# Interface edits in a minibinder designed against FlgN

The target was the flagellar biosynthesis protein FlgN, a chaperone for bacterial flagellar export. The site was a long, mostly helical surface on which leucine, isoleucine and methionine side chains lay among polar and charged groups.

Target sequence: MLALNDILNKITEMLQTLSTILQTEQQLLIENSTTNQLNDIINKKNELLIQLKLLDEKRIKLNKQFNIQPPYIENSAIATHWQLITDKTKLLANINRDNGLIIQNRMNITQQTINYLKGLNSPAIYTNNGYQQTDVILSKRAKV

Starting minibinder, 85 residues: MKSPEDETPEEALERAERERQALLRLGIYNFITIVILKNIAKIAGLEEEFERDLARQRRFFEEGIPEEMLEEFRREHPDIAAELD

Computed backbone of the complex, before any changes:
């Protein structure tokens, strides 16, 4: 049971770090930060998610080895720790959902910007080739 | 480019395309995050709350993620990529 408690402690620490990462991600999304800042937070998050997945796999192996399962009611200390992990997971899921909605909104805005700039940069007539038609997607820009 | 007022339309397009790619990557990792959180919370009987958000995020993938980006995702997280139909 000491091995299981150690795994739960590590999972809890990583969920707290994930909370910090998700809050930073949200702030970066709201502030229109640079691509470099966005990529940095992606890399930090991915490193953490890989470790979290590995720890949860180890927890599942210990469950099978000791024939024990969540919510671990046979050991009150472990059961209490598991409830904390569950509650924190719910809170993180809410932050992640909010970030997902912000990402979708920024994707729409960025795509509109790209479509507009491609309209300005449809150079089929004045390009290096003299008279090459570019198959620019004839997007219907947002109309009133 | 440091100043928008000095940016050509071509430079602005390149910047916007880089931003689009970063946002797509964020969307992929947003999905990876909810799948991992769901798997941790699975036994706690909370799957319904996660399934509605997961369904919304699956539709994100239906709307045209570049194949190169999907291949990278499948390579790094094959188990999670299997959650996509």
């Amino acid at each position: 049971m000491l091995a299981l408690n150690d795994i739960l402690n590590k999972i809890t620490e990583m969920l707290q770090t994930l909370s910090t990462i998700l809050q930073t991600e949200q702030q970066l999304l709201i502030e229109n930060s640079t691509t470099n800042q966005l990529n940095d937070i992606i890399n930090k998050k991915n490193e953490l998610l890989i470790q979290l997945k590995l720890l949860d796999e180890k927890r599942i192996k210990l469950n099978k080895q000791f024939n024990i399962q969540p919510p671990y009611i046979e050991n009150s200390a472990i059961a209490t720790h598991w409830q904390l992990i569950t509650d924190k997971t719910k809170l993180l899921a809410n932050i992640n959902r909010d970030n997902g909605l912000i990402i979708q909104n920024r994707m729409n805005i960025t795509q509109q910007t790209i479509n507009y700039l491609k309209g300005l940069n449809s150079p089929a007539i004045y390009t290096n080739n003299g008279y090459q038609q570019t198959d620019v997607i004839l997007s219907k820009r947002a109309k009133v | 480019m440091k100043s928008p007022e000095d940016e050509t339309p071509e430079e602005a397009l390149e910047r916007a395309e880089r931003e689009r790619q970063a946002l797509l990557r964020l969307g992929i990792y947003n999905f990876i995050t909810i799948v991992i959180l769901k798997n941790i919370a699975k036994i706690a009987g909370l799957e319904e709350e996660f399934e509605r958000d997961l369904a919304r995020q699956r539709r994100f993938f239906e709307e045209g993620i570049p194949e190169e980006m999907l291949e990278e995702f499948r390579r790094e997280h094959p188990d999670i990529a299997a959650e996509l139909d």

The binder's first helix ran along the site and made most of the contacts. All structures and changes in binding described here were computed, and none was measured. Each variant was made from the best design so far and compared with it, and its edits were carried forward only where stated.

## H77N

The H77N change seemed to do nothing to predicted binding. Binder His77, in a loop, had hydrogen-bonded to target Asn46 and Lys53, whereas the shorter asparagine only grazed Asn46. The salt bridge from binder Asp79 to target Lys53 also disappeared, suggesting that these polar links were dispensable or offset by new packing elsewhere.

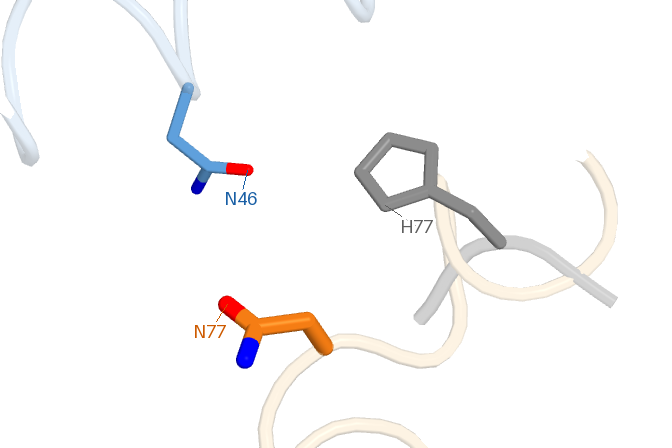
H77N beside target Asn46, with the old side chain in gray (overlaid on the new pose), the new one in orange and the target in blue. The close-ups each come from a single predicted structure, whose polar contacts are dashed; some don't hold up in repeat predictions, and the text doesn't count them.

## L26I

Taken alone, L26I was predicted to bind about as tightly as the best design so far. Both isomers at this first-helix position packed against target Glu25, Ile42 and Ile103, with isoleucine exchanging target Leu38 for Leu29. This largely hydrophobic patch apparently accepted either branching pattern.

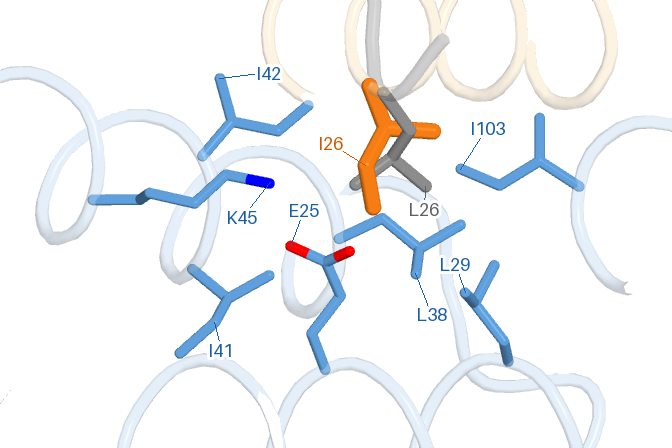
L26I among target Glu25, Leu29, Leu38, Ile42 and Ile103.

## E17D + R25F + I40M

In the model, E17D + R25F + I40M performed on a par with the best design so far. In the binder's first helix, the shorter Asp17 lost the salt bridge to target Lys118, and Phe25 stayed against target Ile42 but could not hydrogen-bond to Asn39. Binder Met40 kept target Leu52 and Asp56, adding Leu15 and a backbone hydrogen bond to Arg59. Gains and losses may have cancelled.

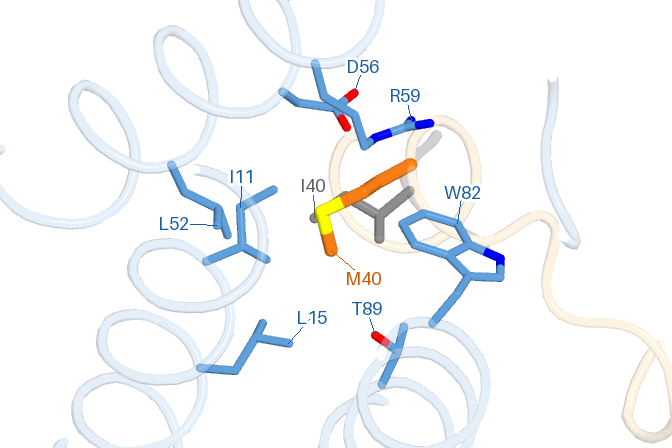
I40M among target Leu15, Leu52, Asp56 and Arg59.

## D53V

If tested, D53V would be expected to come out level with the best design so far. Binder Asp53, in the second helix, had rested against target Arg97, while valine made no lasting contact. Binder Glu49 took up packing on that arginine, which may have compensated.

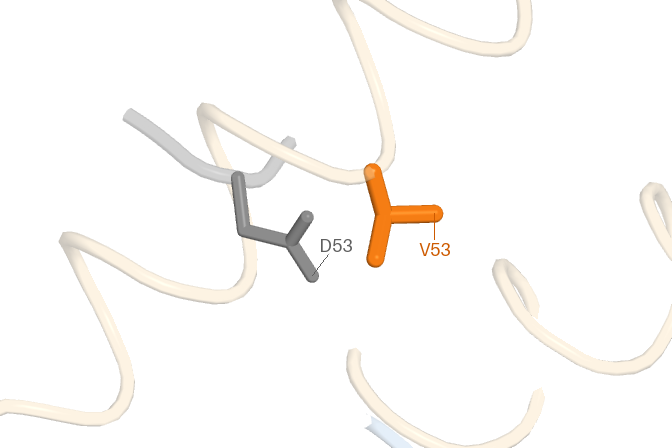
D53V, with the old binder overlaid on the new pose and no target residue near enough to draw.

## L13I

L13I was modelled as a probably neutral change. Binder Leu13, early in the first helix, had covered target Ile114, Leu117 and Lys118. Isoleucine, which branches closer to the backbone, retained only the latter two, apparently enough at this end of the site.

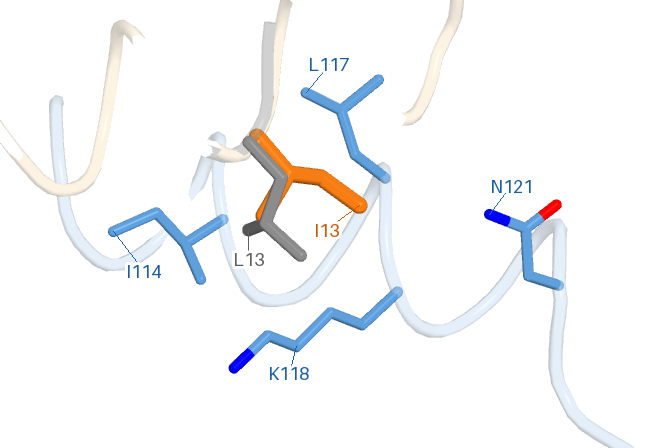
L13I beside target Ile114, Leu117, Lys118 and Asn121.

## E19D + L46V + F50V

The E19D + L46V + F50V variant was expected to bind about as tightly as the best design so far. Shortening binder Glu19 in the first helix replaced a salt bridge to target Arg106 and a hydrogen bond to Thr110 with a hydrogen bond to Thr35. The binder's loop Val46 lost target Lys90, and its second-helix Val50 hardly reached target Ala93. New contacts, including a salt bridge from binder Glu49 to target Arg97, may have balanced these losses.

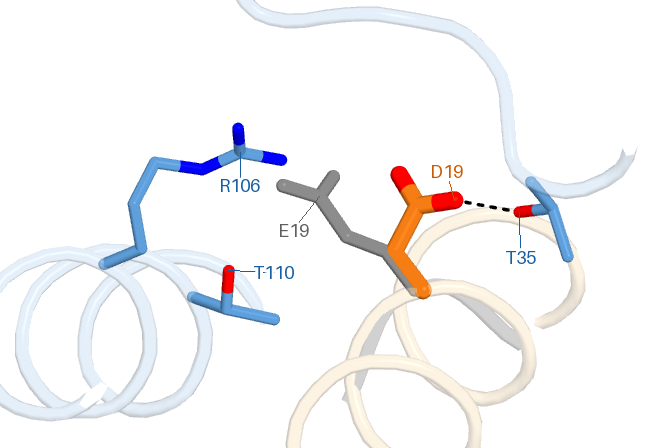
E19D with target Thr35, Arg106 and Thr110.

## T33Q

The T33Q change appeared to leave computed binding unaltered. Binder Thr33, in the first helix, had packed against target Leu49 and Asn96. The longer glutamine kept Leu49, reached target Lys45 and hydrogen-bonded to both Lys45 and Asn96. Those bonds may only have repaid the cost of removing water from the amide.

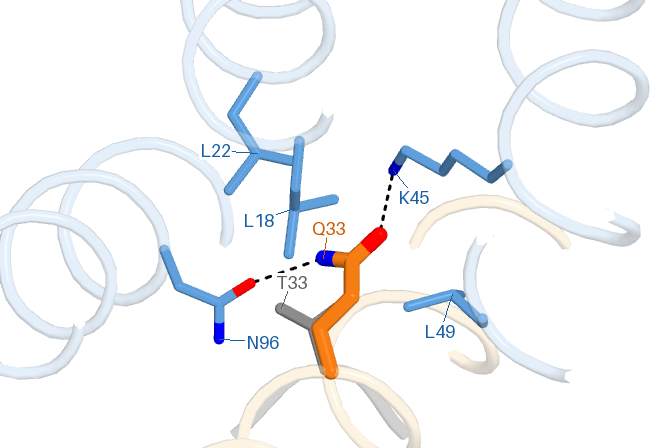
T33Q among target Lys45, Leu49 and Asn96.

## P9N

On its own, P9N was predicted to roughly match the best design so far. Binder Pro9, near the start of the first helix, had brushed target Leu117, and asparagine made similarly faint contact with Leu117, Leu120 and Asn121. The salt bridge from binder Glu17 to target Lys118 was lost without evident cost.

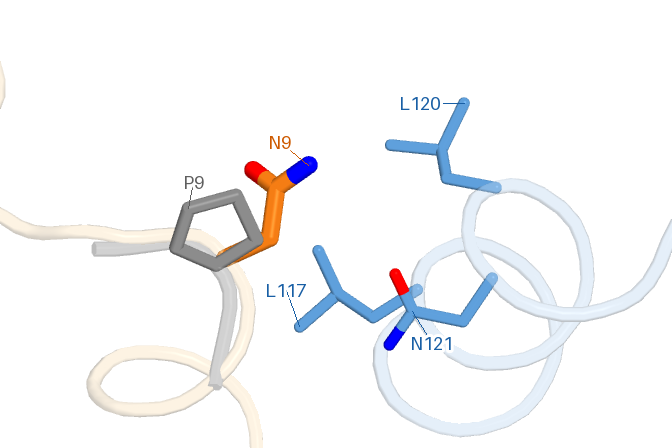
P9N near target Leu117, Leu120 and Asn121.

## P9S

Against the target, the modelled P9S form did about as well as the best design so far. Serine replaced the proline's glancing contact with a hydrogen bond to target Asn121. At the rim of an interface, water competes for such bonds, which could explain the lack of benefit.

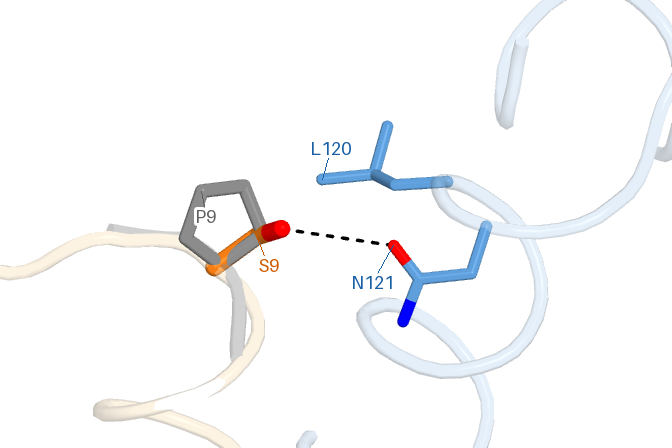
P9S near target Leu120 and Asn121.

## R20G + R25V + L46R

In a test, R20G + R25V + L46R would be expected to finish even with the best design so far. In the binder's first helix, Gly20 gave up packing on target Met107 and Ile114 and a hydrogen bond to Gln111, while Val25 kept target Ile42 but lost Asn39. In the binder's loop, Arg46 lost the contact with target Lys90. Binder Phe60 and Ile80 gained packing, but the contacts did not clearly explain why so much loss was tolerated.

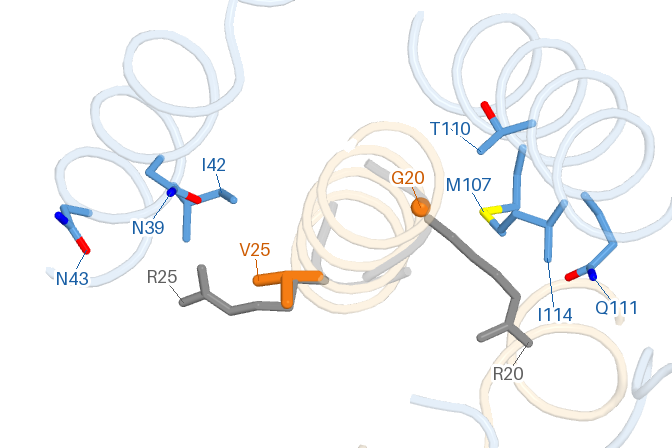
R20G and R25V with target Asn39, Ile42, Met107, Thr110, Gln111 and Ile114.

## Y29N

Y29N was modelled as a probably better binder and became the best design so far. Binder Tyr29, in the first helix, had lain against target Ile42 and Asn46. Asparagine instead packed on target Lys45 and hydrogen-bonded to Asn46, which lost its bond to binder His77. An amide can both donate and accept hydrogen bonds, and it plausibly suited this polar stretch better than a bulky ring. New packing of binder Phe60 on target Met107, and of binder Ile80 on target Lys53, may also have contributed.

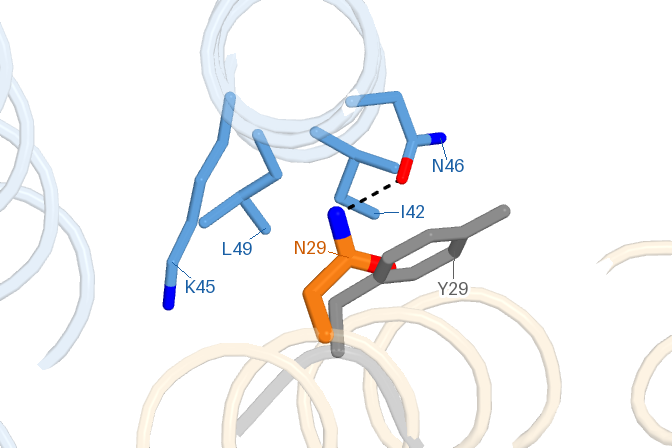
Y29N facing target Ile42, Lys45, Asn46 and Leu49.

## I34V

The I34V variant was expected to bind much like the best design so far, which now carried Y29N. Isoleucine and valine at this first-helix position both merely skimmed target Asn96, so trimming one carbon probably removed little. Elsewhere, binder Asn29 and Thr33 gained hydrogen bonds to target Lys45, while binder Asp53 lost a salt bridge to target Arg97.

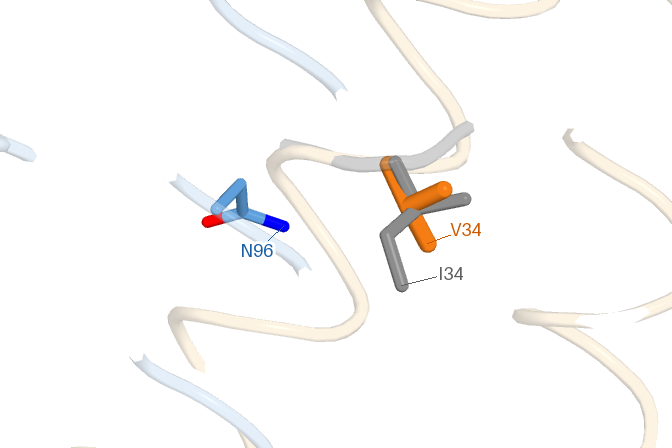
I34V beside target Asn96.

## E17R + I40L + D53Q

The E17R + I40L + D53Q change seemed to hurt predicted binding and was not kept. Binder Arg17 still lay against target Ile114, but placed a positive charge near Lys118, where glutamate had formed a salt bridge. Binder Leu40 kept target Asp56 and traded Leu52 for Ile11 and Leu15. Binder Gln53 lost the salt bridge to target Arg97 but hydrogen-bonded to Asn96 and the backbone of Ala93.

Earlier variants had lost each salt bridge without penalty, so repulsion at target Lys118, or the loss of both bridges together, was a plausible cause. None of these edits was examined alone.

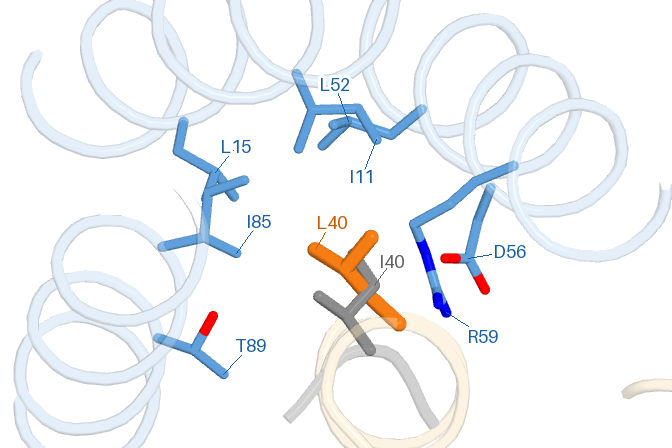
I40L among target Ile11, Leu15, Leu52 and Asp56.

## G64F

Taken alone, G64F was predicted to bind more tightly than the best design so far, and it was carried forward with Y29N. Binder Gly64, in the second helix, had made no stable contact. Phenylalanine reached target Met107 and Asn108, while binder Phe60, a turn away, gained packing on target Gln104. Aromatic rings pack well against methionine, so the gain may have come from covering more of this surface. Replacing a flexible glycine may also have steadied the helix.

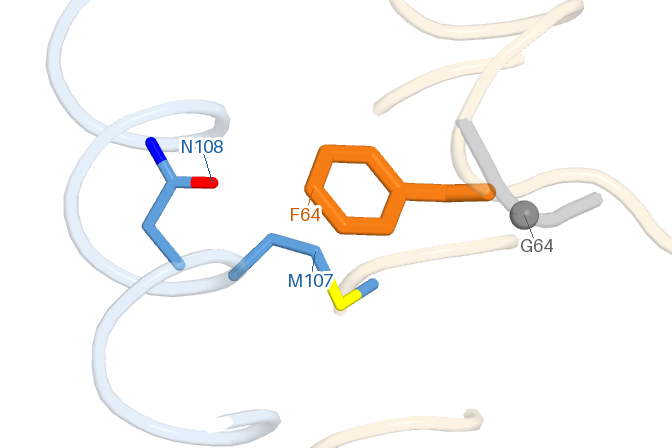
G64F against target Met107 and Asn108.

## R25Q + N29Q + I43G

In the model, R25Q + N29Q + I43G performed better than the best design so far, and all three edits were kept. Binder Gln25 stayed on target Ile42 but lost the arginine's hydrogen bonds to Asn39 and Asn43. Binder Gln29 retained the bond to target Asn46 and packing on Lys45; it gave up a hydrogen bond to Lys45 but packed on Ile42 and bonded to its backbone. In the binder's loop, Gly43 lost contact with target Pro70. The longer reach of Gln29 offered one explanation, although no variant separated it from the other edits.

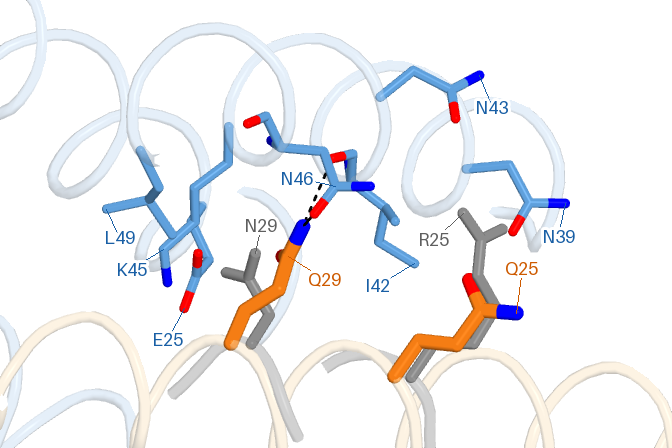
N29Q and R25Q with target Asn39, Ile42, Asn43, Lys45 and Asn46.

## F64N

If tested, F64N would be expected to come out level with the best design so far, so binder Phe64 stayed. Asparagine kept the contact with target Met107 and exchanged packing on Asn108 for a hydrogen bond to Gln104. The earlier gain at this position therefore probably depended more on having a side chain that reached the target than on aromaticity.

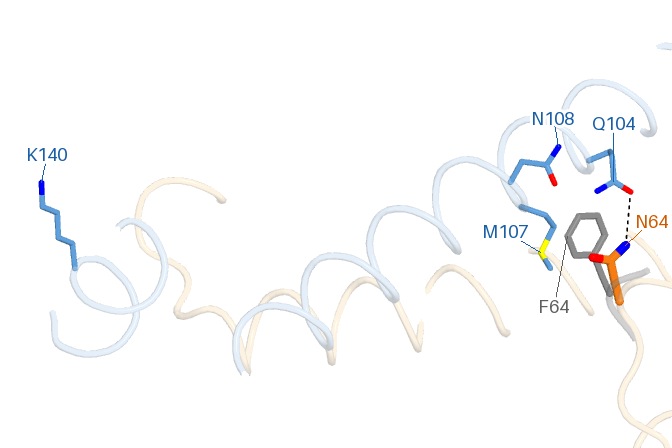
F64N with target Gln104, Met107 and Asn108.

## L24H + A44T + R56P

L24H + A44T + R56P was modelled as a probably neutral combination. Binder His24, in the first helix, still met target Met107, and binder Thr44, in the loop, still met target Thr86. Binder Arg56, in the second helix, had only grazed target Arg97, and proline made no persistent contact. The edited positions thus lost little contact, perhaps explaining the result, although proline often strains a helix.

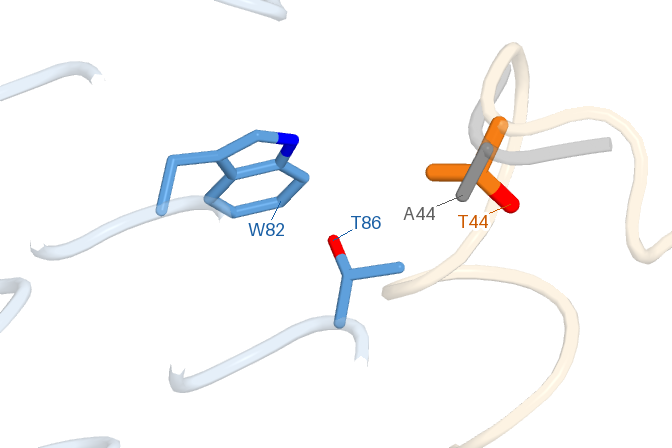
A44T beside target Trp82 and Thr86.

## The final design

The overall best design carried R25Q + Y29Q + I43G + G64F relative to the start. It was predicted to bind far better than the starting design, and its interface was modelled with confidence.

Final sequence: MKSPEDETPEEALERAERERQALLQLGIQNFITIVILKNIAKGAGLEEEFERDLARQRRFFEEFIPEEMLEEFRREHPDIAAELD

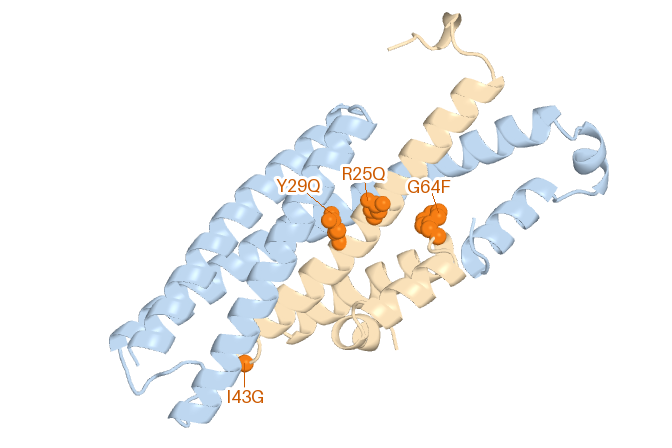
The whole final complex, with the target in pale blue, the binder in pale orange and side chains that differ from the start as orange spheres.

## What the predictions favored

The predictions favored a long helix with a largely hydrophobic face. Binder Leu13 and Ala16 covered target Ile114; binder Leu23 and Leu24 met target Met107; binder Leu26 bridged target Ile42 and Ile103; and binder Ile32, Ile36, Leu37 and Ile40 lay over target Leu49, Leu52 and Leu92. Binder Asn30 hydrogen-bonded to target Asn96. Several of these positions were never varied, so their importance was inferred from contacts alone.

The predicted gains pointed to an amide at binder position 29, able to bond to target Asn46, and a side chain at binder position 64 that reached target Met107, whether phenylalanine or asparagine. Binder Gln25, Gln29 and Gly43 were favored as a set. Swaps between similar hydrophobic residues, and added hydrogen bonds at binder positions 9 and 33, brought no evident benefit. The predictions argued against tyrosine at binder position 29, glycine at 64 and, less certainly, a positive charge at 17 beside target Lys118.